A tryptophan, set among prolines and helical side chains, is the most distinctive residue of this site on a HEPN domain-containing protein from Nitrobacteraceae. The binder is a helical miniprotein of 63 residues. All structures here are predicted, and every change in binding is a computer model's judgment of them, not a measurement.

Target sequence: MDDDGFLKLTEESNSFSLPQKFERFLVPRPPDMSDEQSLHFYAFSYERAFEQLAERASERWPGGGLLQLPLFYLARHSIELHIKWVIDEFGKYTGEAGLTSGHDLLALWREMQRQFVIAGMPAEEEWGEHCERLIRHMHQMDPTGEMFRYPHDRKGKPFQYTYVEFKGLEKAHHNVTLYCGASLDVLSEYRPY

Starting binder: SRKRRLIKLIEAVKEQMEEYKEIIKELEEDGDEDNYEIIYELKRLIDRLKFVIYFLKLLLKRE

Backbone model:
């Protein structure tokens, strides 16, 4: 970079000014907008965010390594929200409130399966077993959900560097989220109990 | 009967999938670039309905 290029870059950065009107960007919602305060809306929002970012990342691969961290975070969060949504909806139907607290993905998956048994959903079937293996894989690699959000654990020890196989993550997210959504369709359209 | 109800549900879901496929076909023949997002959502709905049929067939086998 020549001296003229460096000076121009410096001038451009120095021209920055803070927007006077945008110090408060978190705005309380009116009470009649409560439909967006639901696990359904949140699950869908993160599902779409993952899909859009994954599409962008695939356009830039292999240079998309910068996006692997947020991609995994969005996929994991989308899956977590879908499982919590299923637990909550099935609990309303069964009358047994489901445990949706926490971020332990395998515990949440097991709670969803417990609700399936109570509701009379099919058990030990091929797609559920496939999705369970995907959930176990994610949980075993990242039991606290922190590995792709922070470079070190709470004791300051670095997490093991882990490569995200991008197409595998896309497929896992697709299979698990559709499995969850379809179970809710069965609940709402067919009452097997 | 529950078995008869399950058979009717499976057929209704299959009919819905065929309706979505026909809408996709019409949108693709239209050629409007604004249709790409709608086509994507319909294809995703079809995939979800395949899982619904899977669950319903398992429930039918128990009957």
């Amino acid at each position: 970079m020549d001296d003229d290029g460096f000076l121009k870059l410096t001038e451009e950065s120095n021209s920055f000014s803070l927007p006077q009107k945008f110090e408060r960007f978190l705005v309380p919602r009116p009470p009649d907008m409560s439909d967006e305060q639901s696990l359904h809306f949140y699950a869908f929002s993160y599902e779409r965010a993952f899909e859009q970012l994954a599409e962008r990342a695939s356009e830039r691969w292999p240079g998309g390594g910068l996006l692997q961290l947020p991609l995994f975070y969005l996929a994991r969060h989308s899956i977590e929200l879908h499982i919590k949504w299923v637990i909550d909806e099935f609990g309303k139907y069964t009358g047994e409130a489901g445990l949706t607290s926490g971020h332990d993905l395998l515990a949440l998956w097991r709670e969803m399966q417990r609700q399936f048994v109570i509701a009379g959903m099919p058990a030990e079937e091929e797609w559920g077993e496939h999705c369970e293996r995907l959930i176990r894989h994610m949980h075993q690699m990242d039991p606290t959900g922190e590995m792709f959000r922070y470079p070190h654990d709470r004791k300051g020890k670095p997490f093991q560097y882990t490569y995200v196989e991008f197409k595998g993550l896309e497929k896992a997210h697709h299979n698990v989220t559709l499995y969850c959504g379809a179970s809710l369709d069965v609940l709402s359209e067919y009452r097997p109990y | 009967s529950r078995k008869r109800r399950l058979i009717k549900l499976i057929e209704a879901v299959k009919e819905q999938m065929e309706e979505y496929k026909e809408i996709i076909k019409e949108l693709e023949e239209d050629g409007d670039e604004d249709n790409y997002e709608i086509i994507y959502e319909l294809k995703r709905l079809i995939d979800r309905l395949k899982f619904v049929i899977y669950f319903l067939k398992l429930l039918l086998k128990r009957e």

The binder's second helix makes most of the contacts, running from a charged patch on the target (Glu47, Arg48, Glu51) across a largely nonpolar stretch (Leu178, Trp127, Ala182, Val186, Pro122). The first helix leans on target Tyr190. Each round mutates the current lead, initially the starting binder, and is compared with it.

## Round 1: p.Leu59Trp

Binder Leu59, late in the second helix, rests against target Pro122, Tyr190 and Pro192. With tryptophan there, predicted affinity is about the same, and the lead stands.

The indole hydrogen-bonds to the backbone of target Gly120 and touches Met121, Pro122, Val186 and Pro192, but leaves Tyr190. Elsewhere, binder Glu41 loses its salt bridge. The larger ring seems to fit, with gains and losses cancelling.

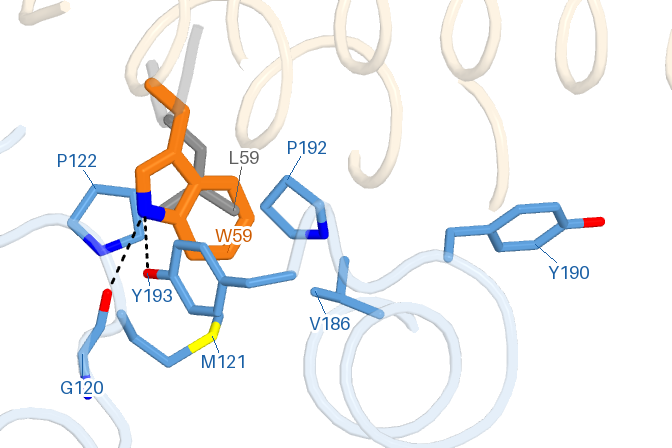
p.Leu59Trp near target Gly120, Pro122 and Pro192, with the old side chain gray, the new one orange and target residues blue. Here and below, any dashes link polar atoms that lie close in one sampled model; a bond that most other predictions lack is treated as absent in the text.

## Round 2: p.Arg44Tyr

In the second helix, binder Arg44 forms salt bridges with target Glu47 and Glu51 and lies against Leu178. The prediction barely distinguishes the tyrosine variant from the lead, so arginine stays.

Tyr44 hydrogen-bonds to target Glu47 and keeps the Leu178 contact. A neutral donor with a nonpolar ring can apparently stand in for the positive charge.

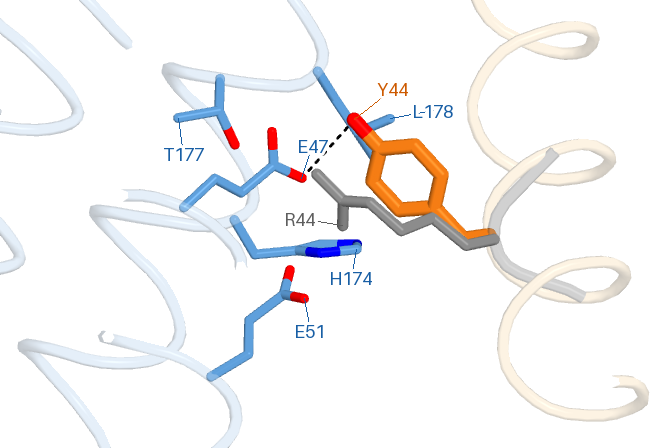
p.Arg44Tyr beside target Glu47, Glu51 and Leu178.

## Round 3: p.Glu41Ile

Binder Glu41, one helical turn earlier, makes a salt bridge with target Arg48. Predicted affinity rises with isoleucine, and this variant becomes the current lead.

Ile41 has no consistent contact with the target, and binder Tyr40 loses its hydrogen bond to target Glu51, so the contacts do not explain the gain. The lost salt bridge may have been worth little, as is common for pairs exposed to water.

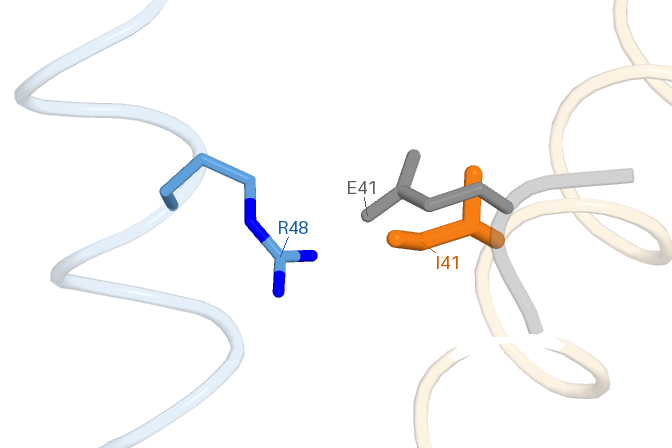
p.Glu41Ile with target Arg48.

## Round 4: p.Arg2Glu, p.Arg44Glu and p.Glu63Ile

Binder Arg2, in the first helix, hydrogen-bonds to target Tyr190 and the backbone of Pro192. Binder Arg44 pairs with target Glu47 and Glu51, while the terminal Glu63 only grazes Tyr190. The triple mutant comes out far behind in the prediction and is dropped.

The binder shifts on the target. Glu2 trades the hydrogen bonds for contact with target Tyr193, Ile63 finds no lasting partner, and Glu44 puts a negative charge beside target Glu47 and Glu51. Repulsion is a likely contributor, given that neutral tyrosine is tolerated at 44, but the mutations are not tested separately.

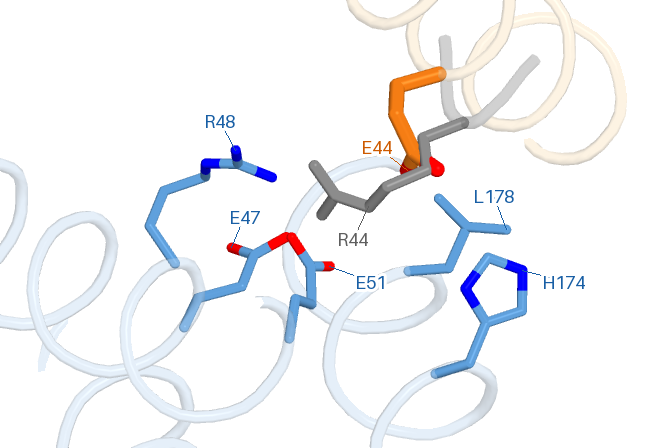
p.Arg44Glu beside target Glu47, Arg48 and Glu51.

## Round 5: p.Leu9Met, p.Ile41Val and p.Leu58Phe

Binder Leu9, in the first helix, touches target Tyr190. In the second, Ile41 has no regular partner and Leu58 lies against target Pro122 and Glu125. Predicted affinity falls sharply, and none of these mutations is kept.

Met9 and Phe58 keep their predecessors' partners, and Val41 reaches target Phe44. However, binder Tyr54 and Arg62 lose hydrogen bonds to the backbone of target Trp127 and Gly120, respectively. The bulkier Phe58 sits between them and may disturb the fit, though no single mutation can be blamed.

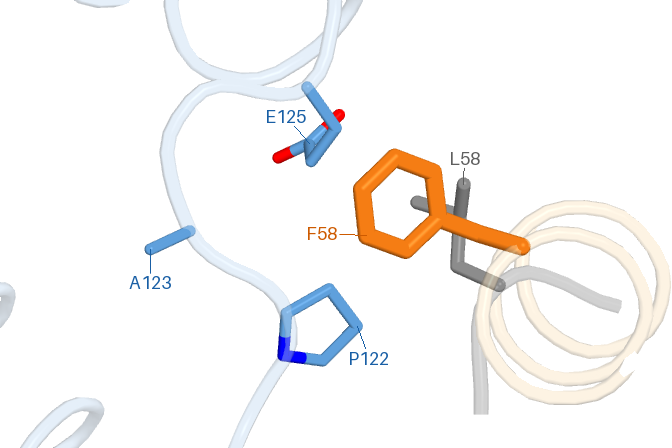
p.Leu58Phe against target Pro122, Ala123 and Glu125.

## Round 6: p.Arg48Lys

The binder's own Arg48, midway along the second helix, forms a salt bridge with target Asp185, touches Gly181 and Ala182, and hydrogen-bonds to the Gly181 backbone. Lysine comes out ahead in the prediction and joins the lead.

Lys48 gives up the backbone hydrogen bond but keeps the salt bridge, lying along target Leu178, Gly181, Ala182 and Asp185. Binder Arg5 also gains contact with target Tyr190. The slimmer side chain probably settles more closely over the small glycine and alanine while still delivering its charge.

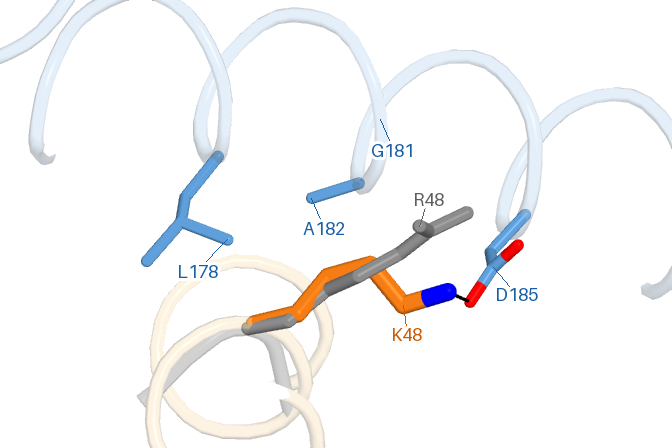
p.Arg48Lys over target Leu178, Gly181, Ala182 and Asp185.

## Round 7: p.Gln16Glu, p.Tyr36Lys and p.Phe51Ile

Binder Gln16, in the first helix, and Tyr36, in the second, have no stable target contacts. Binder Phe51 sits centrally against target Trp127, Leu178 and Tyr179. Together the mutations raise predicted affinity, and all three carry forward.

Glu16 and Lys36 stay clear of the target, while Ile51 keeps the phenylalanine's partners and adds Ala182. Binder Tyr54 loses its bond to the target Trp127 backbone, and Arg5 eases off Tyr190. A compact, branched side chain may suit this hollow, but the surface changes could matter too, so the credit belongs to the set.

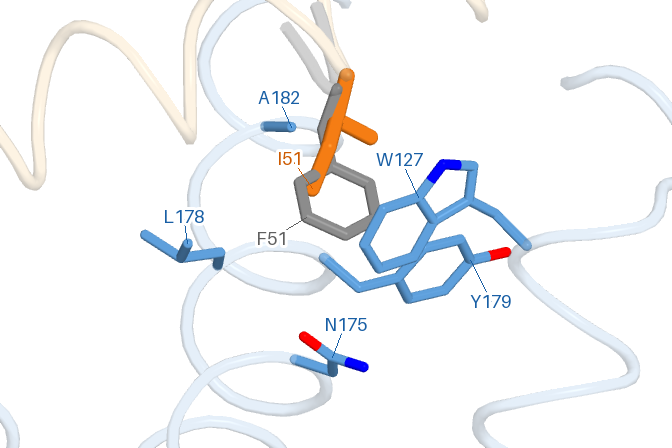
p.Phe51Ile among target Trp127, Leu178, Tyr179 and Ala182.

## Round 8: p.Leu6Ile

Binder Leu6 leans on target Tyr190 from the first helix. Isoleucine leaves predicted affinity essentially unchanged and is not adopted.

Ile6 and binder Leu59 slip away from the tyrosine, but binder Leu9, Val13 and Val52 come into contact with it. Nonpolar neighbors seem able to substitute for one another around this ring.

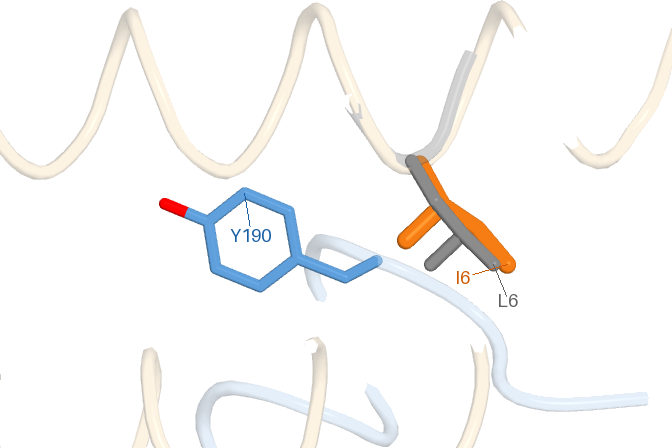
p.Leu6Ile near target Tyr190.

## Round 9: p.Arg5Glu

Binder Arg5, also in the first helix, now just brushes target Tyr190. Reversing its charge makes no clear difference in the prediction, and the lead keeps arginine.

Glu5 has no persistent target contact. There is presumably little interaction here to lose.

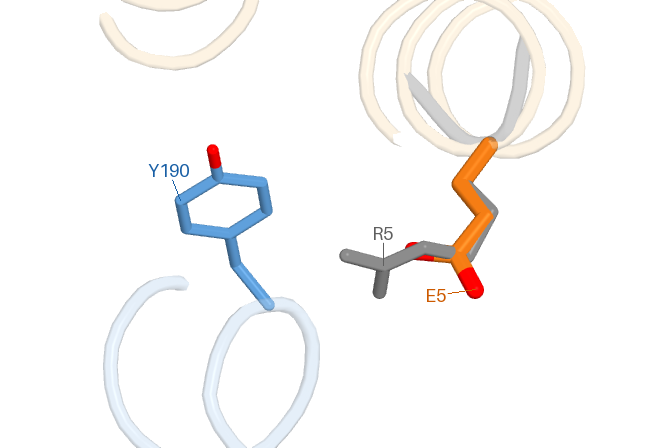
p.Arg5Glu near target Tyr190.

## Round 10: p.Ile7Arg, p.Lys50Glu and p.Leu59Phe

Binder Ile7, in the first helix, and Lys50, in the second, do not engage the target, whereas Leu59 touches target Pro122, Tyr190 and Pro192. The variant comes out level in the prediction, so the lead is unchanged.

Arg7 and Glu50 remain uninvolved. Phe59 keeps target Pro122 and exchanges Tyr190 and Pro192 for Met121 and Val186. As with tryptophan, an aromatic ring appears to swap one nonpolar patch for a comparable one.

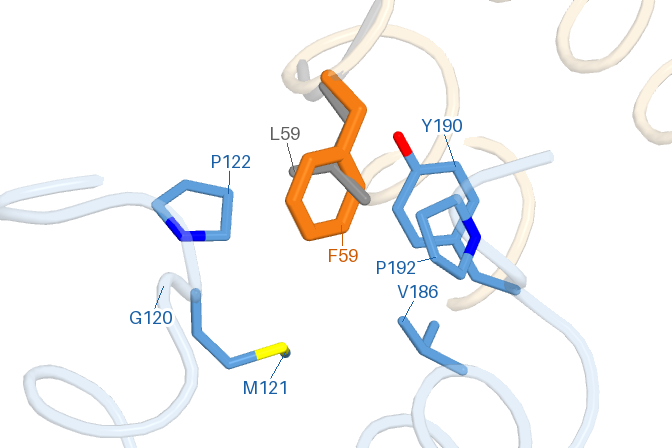
p.Leu59Phe among target Met121, Pro122, Val186 and Tyr190.

## Round 11: p.Leu56Tyr

Binder Leu56, in the second helix, contacts target Val186. Predicted affinity holds steady with tyrosine, and leucine is retained.

Tyr56 reaches target Tyr190 as well as Val186, and binder Leu9 moves from target Glu189 to Tyr190. The added contact may be too exposed to count for much.

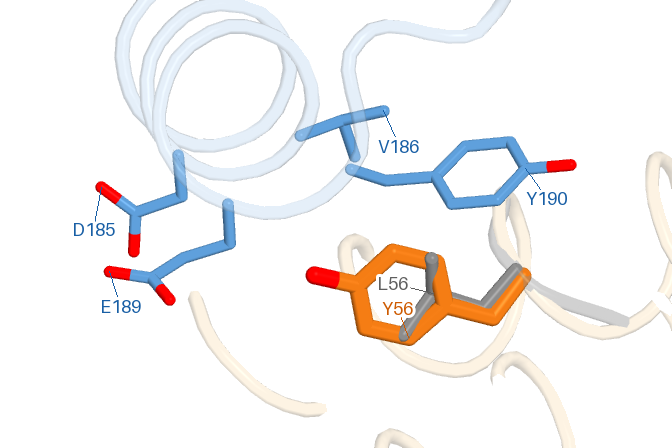
p.Leu56Tyr beside target Val186, Glu189 and Tyr190.

## Round 12: p.Phe55Leu

Binder Phe55 nestles among target Met121, Pro122, Tyr179, Ala182, Ser183 and Val186. The leucine variant comes out neither ahead nor behind in the prediction and is set aside.

Leu55 keeps target Tyr179, Ala182 and Val186 and picks up Glu125, but loses the rest. Binder Tyr54 also loses its hydrogen bond to Glu125. The contacts do not explain why this costs so little; perhaps covering the pocket's helical side is enough.

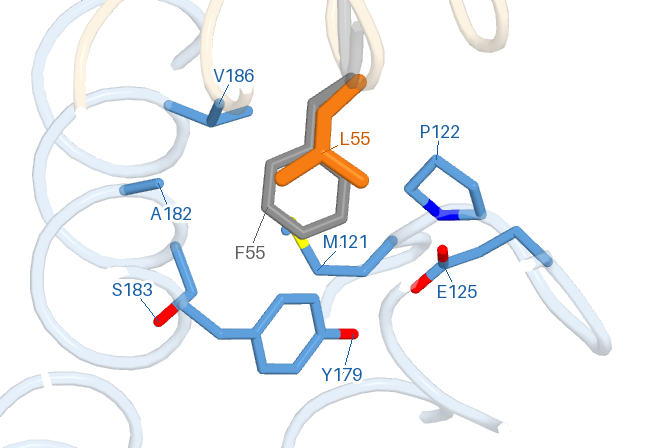
p.Phe55Leu among target Met121, Pro122, Tyr179, Ala182 and Val186.

## Round 13: p.Lys3Ala

Binder Lys3, near the start of the first helix, has no regular target partner. Alanine has no appreciable effect on predicted affinity, and the lead stands.

Ala3 is likewise out of contact, which probably explains the indifference.

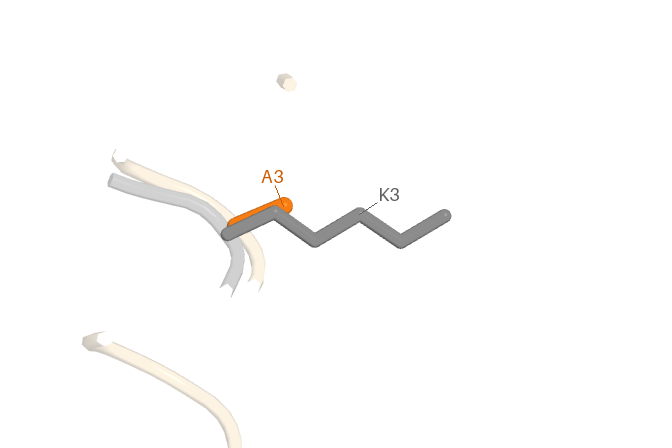
p.Lys3Ala, with no target residue close enough to draw.

## Round 14: p.Ile7Arg, p.Leu56Tyr and p.Leu59Phe

Binder Ile7 is off the interface, Leu56 touches target Val186, and Leu59 meets target Pro122, Tyr190 and Pro192. In the prediction the combination roughly ties with the lead, which stays in place.

Arg7 finds no partner, and Tyr56 again adds target Tyr190. Phe59 now keeps all the leucine's partners and adds Met121 and Val186, while binder Leu9 leaves target Glu189. Leucines seem to cover this end adequately already.

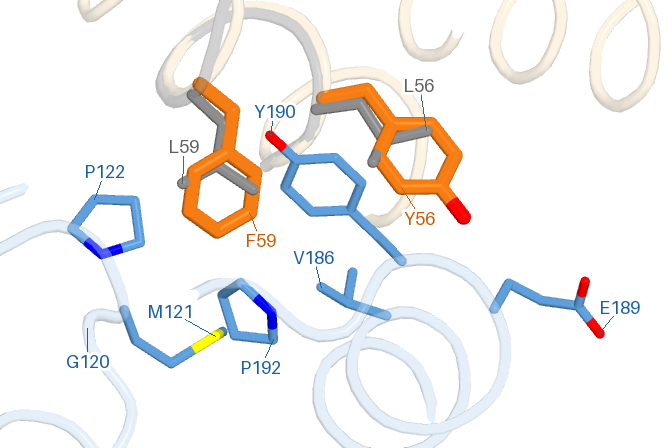
p.Leu56Tyr and p.Leu59Phe near target Met121, Pro122, Val186, Tyr190 and Pro192.

## Round 15: p.Ile38Glu

Binder Ile38, early in the second helix, makes no sustained target contact. Predicted affinity stays about where it was with glutamate, and the mutation is not kept.

Glu38 has no partner either, so its charge is probably too remote to matter.

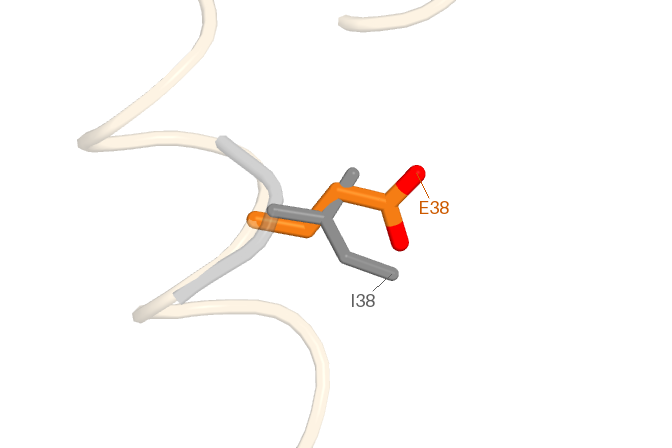
p.Ile38Glu, with no target residue within drawing range.

## The final design and what the target wants

The best design is the lead from round 7, carrying p.Gln16Glu, p.Tyr36Lys, p.Glu41Ile, p.Arg48Lys and p.Phe51Ile. Its interface is modelled with confidence, and it comes out far ahead of the starting binder in the prediction.

Final binder: SRKRRLIKLIEAVKEEMEEYKEIIKELEEDGDEDNKEIIYILKRLIDKLKIVIYFLKLLLKRE

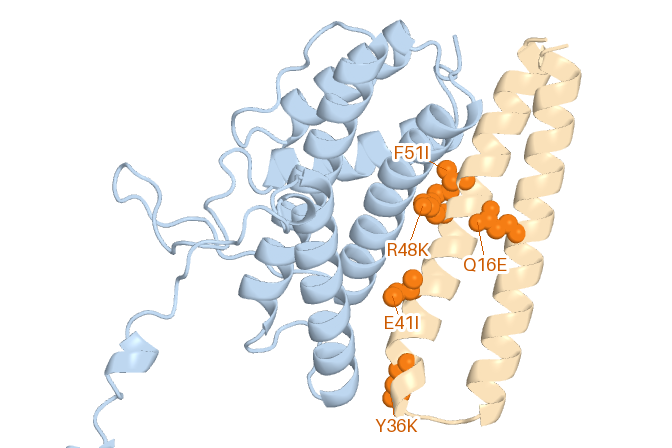
The final complex, with the target pale blue, the binder pale orange and side chains that differ from the start as orange spheres.

The predictions favor a helix with a nonpolar center and charges matched to the target. Binder positions 51, 52 and 55 cover target Trp127, Leu178, Tyr179, Ala182 and Val186. Isoleucine at 51 belongs to a favorable set, and either phenylalanine or leucine serves at 55. Lysine is preferred to arginine at 48, reaching target Asp185. Position 44 takes arginine or tyrosine facing target Glu47, and isoleucine outperforms glutamate at 41 despite the lost salt bridge. Binder Tyr54 and Arg62, never mutated, hydrogen-bond to the target's Glu125 and Gly120 backbone, respectively.

Around target Tyr190 and Pro122, leucine suffices at binder positions 6, 56 and 59, and aromatic rings at 56 and 59 add contacts without raising predicted affinity. The mutations most worth avoiding are an acid at 44, beside the target's glutamates, and perhaps a bulky ring at 58, although each appears only within a combination that falls far behind in the prediction.